Designing an antibody Fv against a Bacteroidota GIY-YIG nuclease family protein

A threonine on a short helix stands out at this site, with several heavy-chain residues of the starting antibody gathered around it. The target is a GIY-YIG nuclease family protein from Bacteroidota. Every structure and outcome here is a computed prediction, and none is a measurement.

Target sequence: MEHYYVYIIQSEVDGSFYKGFTTDYLKRLAAHNAGLFTYTSRKIPWKLVYVEELPSTKEALQKEWM

Starting Fv: VH: QVHLVQSGAEVKKPGASVKVSCKASGYTFTDYAIHWVRQAPGQRLEWMGWINPKYGNTRYSQKFQDRVTITRDTSASTAYMELSSLRSEDTAVYYCALIIVDDRGILKVIWGQGTMVTVSS VL: DIVMTQSPDSLAVSLGERATINCKSSQNLLLSGNNSYIVAWYQQKPGQPPKLLFYWTSDRASGVPDRFSGSGSGTDFTLTISSLQAEDVAVYYCHQSGAYSNTFGGGTKVEIK

Here is the predicted structure of the unmutated complex.
């Protein structure tokens, strides 16, 4: 059963925040900073400022997330 | 299916410029960056830069930043790489590439077929 | 800039034997909770674009055979082919991407002995 996380990253360029959802927040941060996502690549670099583990309900998250 | 189709081979003289196109299909063009990578014959791969097609912002390799311009046309789902002040050592295959990452961190890389640019006098 | 140094430049291995390719980065790529680097491996055959084998050091790309493995930490990364097959003849590249640059290693040409 995979664990899902809500994460918040903060731009070091202008201090703005982005909230996301992932199974691996360290890899997700690296993907943001590598410029892989168009919605965050204008404000690279980003730093991780918050992580919260969600209840592990993979089937429900899979259904809703898909 | 996701595809990247590049413009055809080019022959250029030293001092000229070349503009290579990369037409994307099978996904929402503005969702992911387009990267440009070149490879001279028998040499290593070299990253040149990327463009965010949503906003048009770019990052360039320090080696190429003075000579490379990456642009896009969102209505045509097409990215462009222009390299100016060409020299013989710019003879290479130029690739565009797309990196897709899903919410689980699964990564896929899609490459264009490559465009041969030959610089000779 | 981050330099990725591969060794060896070329490698000849008998069919069914182990091939080991090393890559060393000029700075630590496994950092704190703000890790900003993706370490990957690519396979390239003549006349073809590269094919992704591994990302995040050890995560296998779709369709990559089990005989391939990626490992490493900090500055030292390894791609291993446990039992070389004829179809594995190629040039292999390590790669990093981060906030400021992308860097390929120099490549390792793998041949059958």
């Amino acid at each position: 059963m995979e664990h899902y996380y809500v994460y918040i990253i903060q731009s070091e360029v202008d201090g703005s925040f982005y909230k996301g959802f992932t199974t691996d927040y360290l890899k997700r941060l690296a993907a943001h900073n590598a410029g892989l996502f168009t919605y965050t690549s204008r404000k690279i670099p980003w730093k991780l400022v918050y992580v919260e583990e969600l209840p592990s309900t993979k089937e429900a998250l899979q259904k809703e997330w898909m | 299916q996701v595809h990247l189709v590049q413009s055809g081979a080019e022959v250029k003289k030293p001092g000229a410029s070349v503009k290579v196109s990369c037409k994307a299909s099978g996904y929402t063009f503005t969702d992911y960056a387009i990267h440009w990578v070149r490879q001279a014959p028998g040499q290593r791969l070299e990253w040149m830069g990327w463009i965010n097609p949503k906003y048009g912002n770019t990052r360039y390799s320090q080696k190429f930043q003075d000579r490379v311009t990456i642009t896009r046309d969102t209505s045509a789902s097409t990215a462009y790489m222009e390299l100016s002040s060409l020299r013989s050592e710019d003879t290479a295959v130029y690739y565009c590439a797309l990196i897709i990452v899903d919410d689980r961190g699964i990564l896929k890389v899609i490459w264009g077929q490559g465009t041969m640019v030959t610089v000779s006098s | 800039d981050i330099v990725m140094t591969q060794s060896p430049d070329s490698l000849a291995v008998s069919l069914g034997e182990r091939a080991t390719i090393n890559c060393k980065s000029s700075q630590n790529l496994l950092l704190s909770g703000n890790n900003s680097y993706i370490v990957a491996w690519y396979q390239q055959k003549p006349g073809q674009p590269p094919k992704l084998l591994f990302y995040w050091t050890s995560d296998r790309a779709s369709g990559v055979p089990d005989r391939f493995s990626g490992s490493g930490s900090g500055t030292d990364f390894t791609l291993t082919i446990s039992s070389l097959q004829a179809e594995d003849v190629a040039v292999y590249y390590c790669h990093q991407s981060g906030a400021y640059s992308n860097t390929f290693g120099g490549g390792t040409k793998v041949e059958i002995k």

Numbering is sequential along each chain, and residues without a VH or VL label belong to the target. The threonine is Thr38, hydrogen-bonded by VH Thr30, Asp31 and Asn52. CDR-H3 covers Leu36 and Phe37, while VL lies along the helix from Lys27 to Ala34. Each step is compared with the working design, the best so far.

Step 1, VH D31P/K54R, is disfavored by the calculation. In CDR-H2, VH Arg54 adds a hydrogen bond to Thr38 and reaches Tyr39, but proline in CDR-H1 gives up the backbone hydrogen bond from VH Asp31 to Thr38. That loss may outweigh the gain.

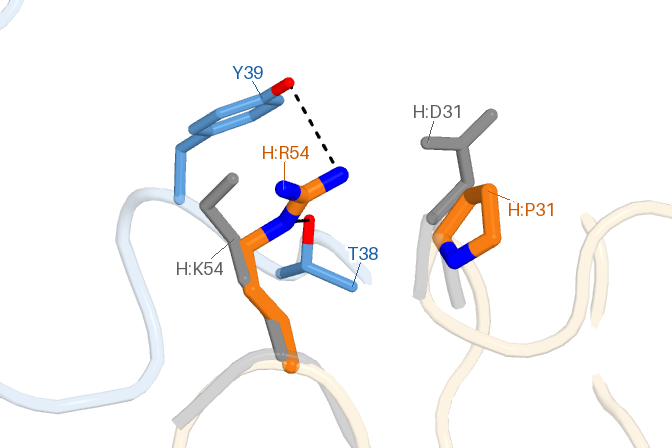
VH D31P/K54R near Thr38 and Tyr39, with old side chains in gray, new ones in orange and target residues in blue. In every panel, a dashed line is a polar contact in that particular model; the text counts only contacts that most of the models share.

In step 2, VH N57G with VL G33P/S36W leaves the modelled interaction about the same. In CDR-L1, VL Pro33 meets Leu26, and VL Trp36 trades serine's hydrogen bond to Asn33 for packing against Leu29, Ala30, Asn33 and Pro45. VH Gly57 loses asparagine's hold on Ser41 and Arg42. Gains and losses appear to cancel, and nothing is kept.

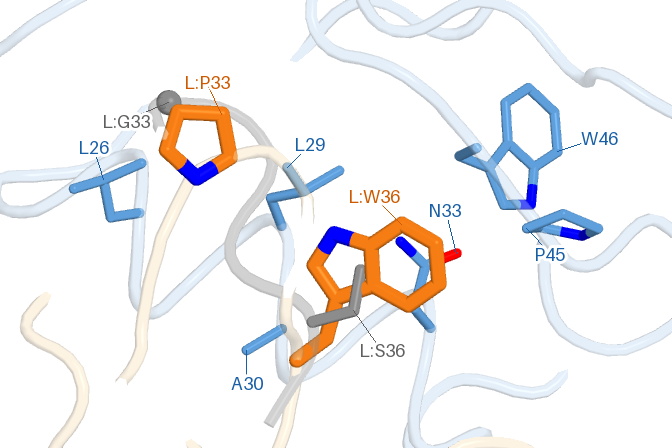
VL G33P/S36W with Leu26, Leu29, Ala30, Asn33 and Pro45.

Step 3 combines VH V101Q/R104Y with VL N35Y and is expected to hurt. The tyrosines find Thr23 and Pro45, respectively, and VH Gln101 hydrogen-bonds to Arg28 but abandons Leu36. A polar amide probably covers that leucine less well than valine does. VH Asn57 also loses its bond to the Ser41 backbone.

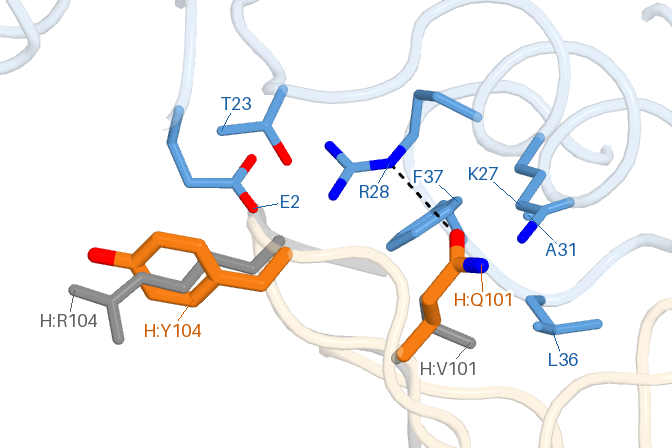
VH V101Q/R104Y near Thr23, Arg28, Leu36 and Phe37.

With VH N52V/Y55G in step 4, the modelled interaction gets much weaker, and the complex cannot be placed reliably. Valine cannot reproduce the side-chain hydrogen bonds of VH Asn52 to Thr38 and Ser41, and glycine removes the ring lying against Arg42. Either loss could matter.

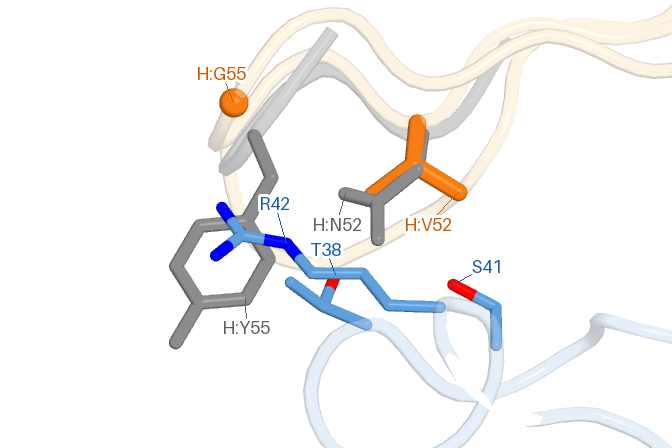
VH N52V/Y55G beside Thr38, Ser41 and Arg42.

Step 5, VH D102W with VL N35D, is expected to be a weaker binder. VH Asp102 bonds to Arg28 through its backbone, and VL Asn35 has no lasting contact. The variant's binding geometry is uncertain, so the contacts do not explain the drop.

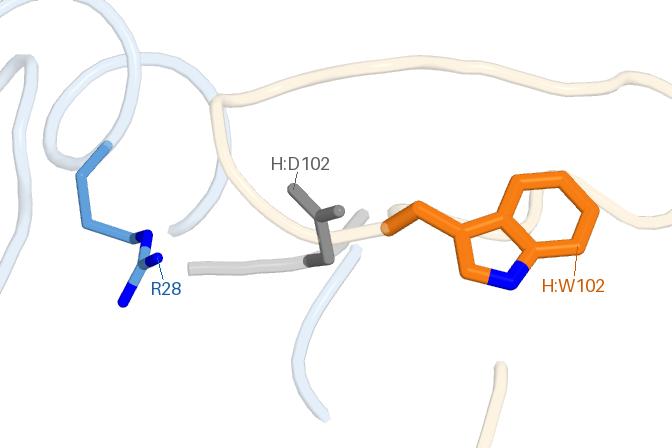
VH D102W next to Arg28.

The calculation disfavors step 6, VH N52R with VL A99M, and gives no dependable arrangement of the complex. Both substitutions put long side chains at close contacts, one at Thr38 and Ser41, the other where CDR-L3 meets Asn33. Their effects cannot be separated.

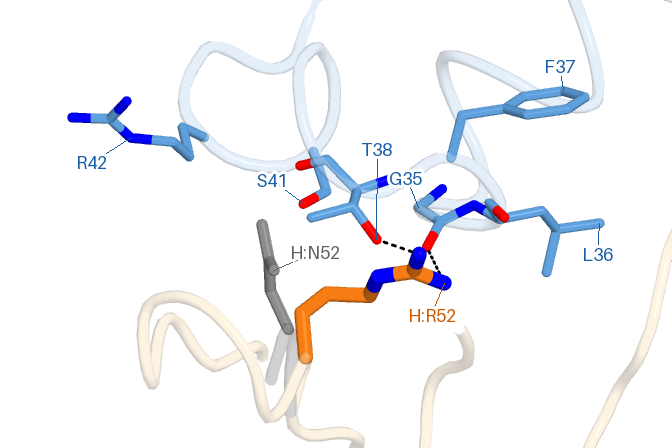
VH N52R with the target stretch from Gly35 to Arg42.

Step 7 pairs VH N52Y with VL N35I and is strongly disfavored by the calculation. No trustworthy complex emerges. Since VL Asn35 makes no persistent contact, the likelier cause is a rigid ring displacing the hydrogen bonds of VH Asn52.

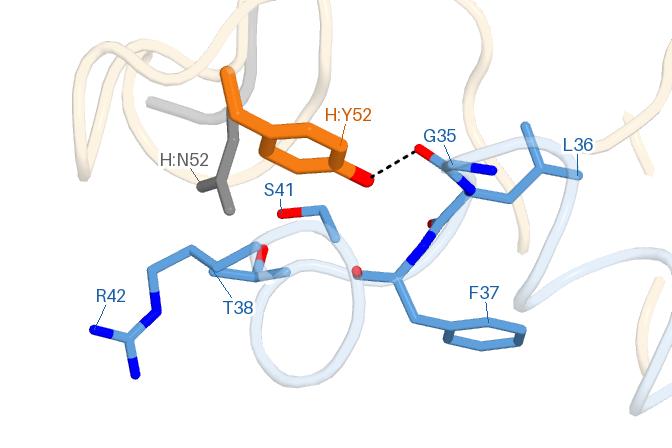
VH N52Y near Thr38 and Ser41.

In step 8, VH A33H with VL N34E/W56N is expected to hurt a great deal, and the binding mode is unresolved. Histidine may crowd the space beside Gly35, Leu36 and Thr38 that alanine just grazes. The VL substitutions replace an asparagine bonded to the Leu48 backbone and a tryptophan covering Lys27 and Ala31, so all three are suspects.

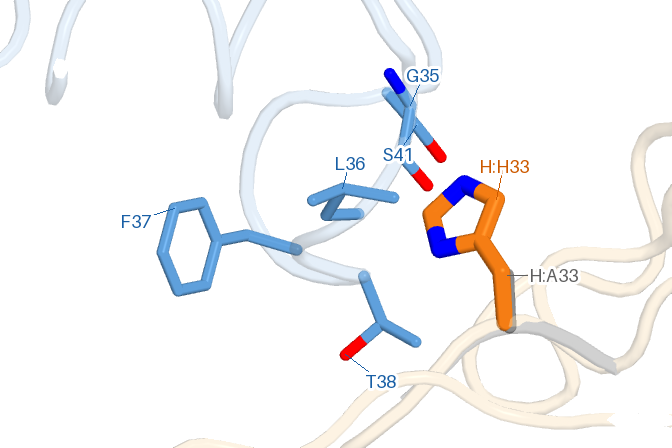
VH A33H laid onto the earlier design's pose, with Gly35, Leu36 and Thr38.

For step 9, VH D103E with VL I38S/G98T, the modelled interaction gets weaker. VH Asp103 bonds to Thr22 through its backbone, which glutamate could also do. Serine removes the hydrophobic cover on Ala30 and Ala34, and threonine adds bulk near Asn33 and Ala34. With no reliable structure, these remain possible causes only.

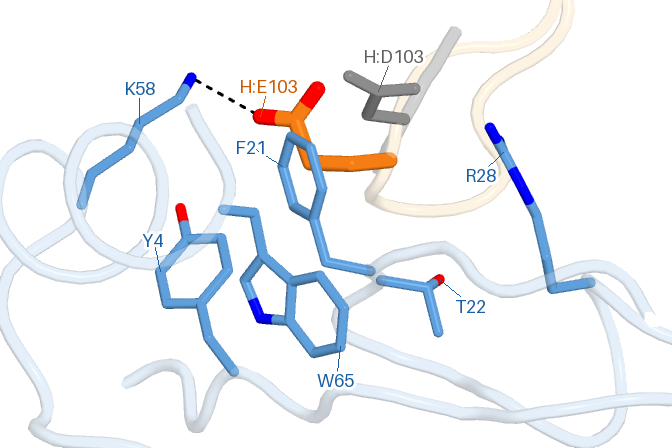
VH D103E near Tyr4, Thr22 and Arg28.

Step 10, VH G105L with VL A99L, is favored by the calculation. Glycine in CDR-H3 has no stable contact, whereas VH Leu105 lies against Asp24, Lys27 and Arg28. The long carbon stems of lysine and arginine can make good partners for leucine. VL Leu99 loses a backbone hydrogen bond to Asn33 but reaches Ile44 and Pro45. This becomes the working design.

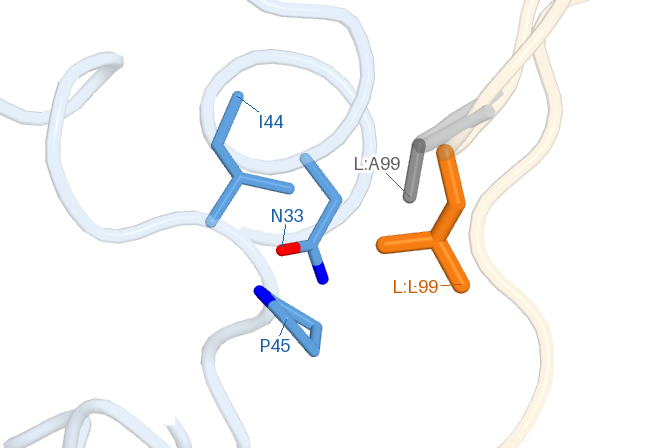
VL A99L with Asn33, Ile44 and Pro45.

Step 11, VH Y55F with VL L99A, is expected to help. VH Phe55 keeps the contact with Arg42 and adds Thr38. The restored VL Ala99 only brushes its neighbors, while VL Asn34 regains contacts with Lys47 and Leu48 that step 10 removes. This suggests that VH Leu105 is the useful half of that earlier pair. The working design now differs from the start by VH Y55F/G105L.

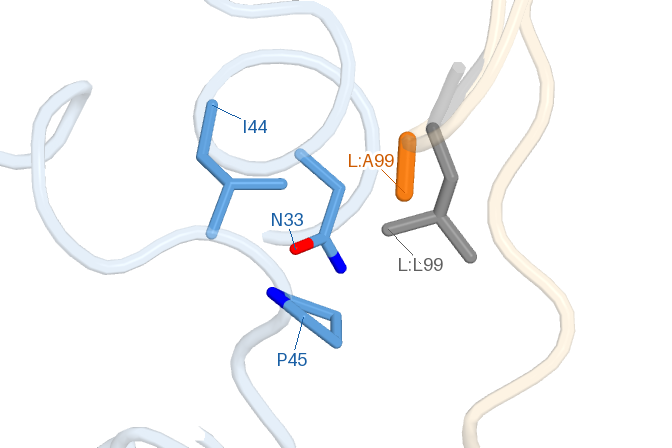
VL L99A beside Asn33, Ile44 and Pro45.

VH F55Y/R104D, step 12, makes little predicted difference and is not kept. Tyrosine meets Thr38 and Arg42 just as phenylalanine does, so either ring seems acceptable. Aspartate loses the salt bridge that VH Arg104 makes with Glu2 in the working design, with no evident net cost.

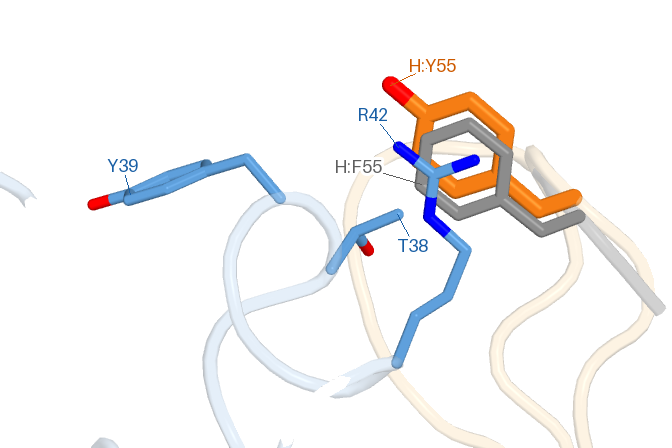
VH F55Y with Thr38, Tyr39 and Arg42.

In step 13, VH N52R/D103E is neither favored nor disfavored. VH Arg52 loses the hydrogen bond to Ser41 but bonds to Thr38 and the backbones of Gly35 and Leu36. VH Glu103 preserves the backbone bond that aspartate now makes to Arg28. Both substitutions thus look tolerable in this background, despite steps 6 and 9, but neither is adopted.

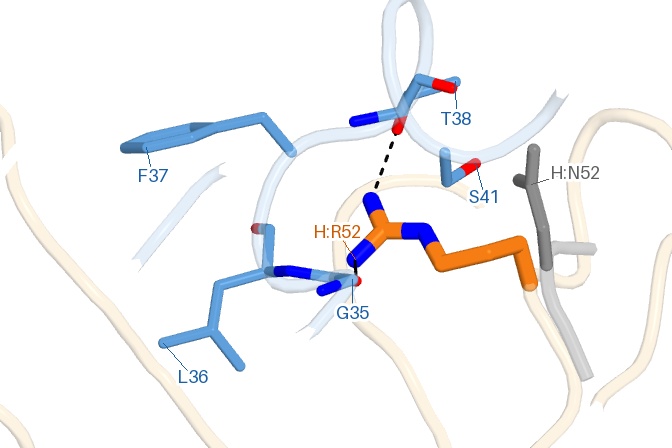
VH N52R among Gly35, Leu36, Phe37, Thr38 and Ser41.

Step 14, VH D102G/R104E, leaves predicted binding essentially unchanged. Glycine removes only a glancing contact with Arg28. VH Glu104 replaces the salt bridge with a like charge near Glu2, again suggesting that this pairing contributes little. The working design stays.

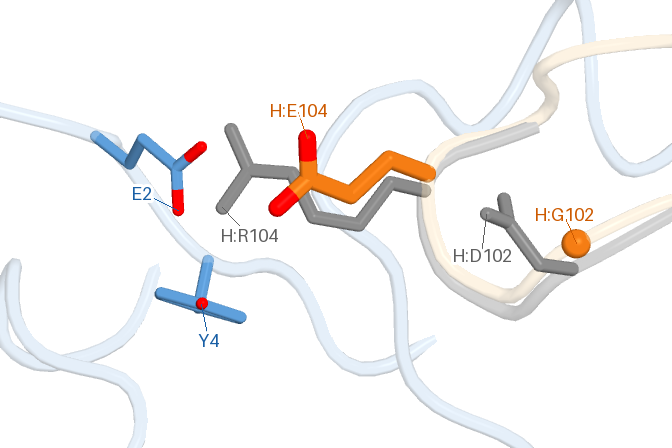
VH D102G/R104E near Glu2 and Tyr4.

Step 15, VH N52L/F55R with VL Y100F, is expected to be a much weaker binder. VH Leu52 touches Thr38 but cannot hydrogen-bond to Ser41, and VH Arg55 puts a positive charge beside Arg42. VH Asn57 also loses its bond to the Ser41 backbone. These losses probably outweigh the contact of VL Phe100 with Pro45.

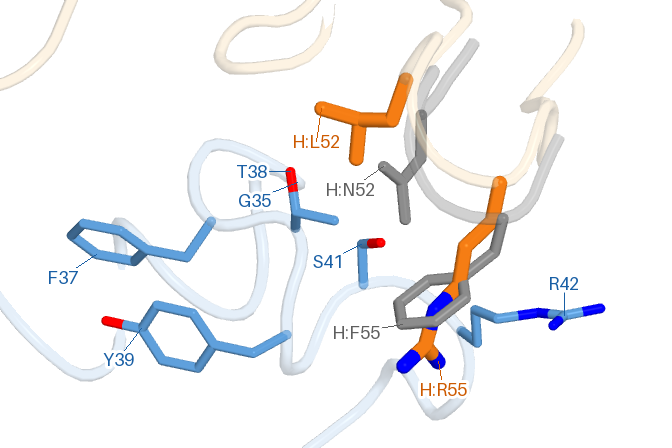
VH N52L/F55R with Thr38, Ser41 and Arg42.

With VH K54G/V101I/K108I in step 16, the modelled interaction gets stronger. VH Ile101 covers Leu36 and Phe37 with a slightly larger hydrophobic side chain. VH Gly54 largely withdraws from Thr38, VH Asn52 gains a bond to the Gly35 backbone, and VH Ile108 has no lasting target contact. Closer packing or the removal of two positive charges could contribute, but no substitution is isolated. All three are carried forward.

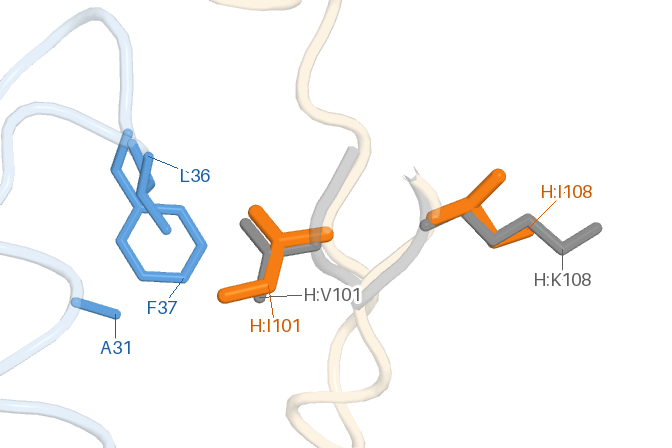
VH V101I/K108I with Ala31, Leu36 and Phe37.

The best design overall carries VH K54G/Y55F/V101I/G105L/K108I with the original VL. It is expected to be a much stronger binder than the start, and its interface is predicted with confidence.

Final Fv: VH: QVHLVQSGAEVKKPGASVKVSCKASGYTFTDYAIHWVRQAPGQRLEWMGWINPGFGNTRYSQKFQDRVTITRDTSASTAYMELSSLRSEDTAVYYCALIIIDDRLILIVIWGQGTMVTVSS VL: DIVMTQSPDSLAVSLGERATINCKSSQNLLLSGNNSYIVAWYQQKPGQPPKLLFYWTSDRASGVPDRFSGSGSGTDFTLTISSLQAEDVAVYYCHQSGAYSNTFGGGTKVEIK

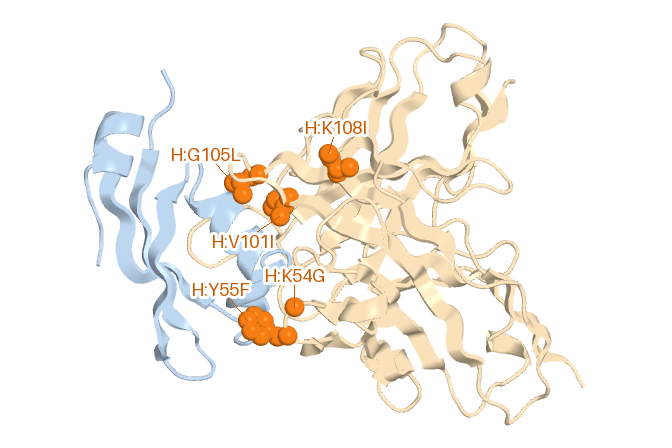
The whole final complex, with the target in pale blue, the binder in pale orange and side chains that differ from the start as orange spheres.

For this target, the predictions favor hydrogen bonds along Gly35 to Ser41, with hydrophobic packing on either side. VH Thr30 and Asp31 supply backbone bonds to Thr38, and VH Asn52 and Asn57 supply polar side chains. Arginine can stand in at VH 52 in one background, whereas every variant with valine, leucine or tyrosine there fares much worse. The favored designs have an aromatic ring at VH 55 against Arg42, aliphatic side chains at VH 99 and 101 over Leu36, and leucine at VH 105 against Lys27 and Arg28. They retain VH Trp50 near Ile44, VL Ile38 and Trp56 along the helix, and the salt bridge from VL Asp59 to Lys27. Alanine suffices at VL 99, and the charge at VH 104 seems to matter little.

The predictions argue against proline at VH 31, bulk at VH 33, a polar residue at VH 101, positive charge at VH 55 and smaller polar replacements at VL 38 and 56. Each warning is an inference from substitutions made in combination.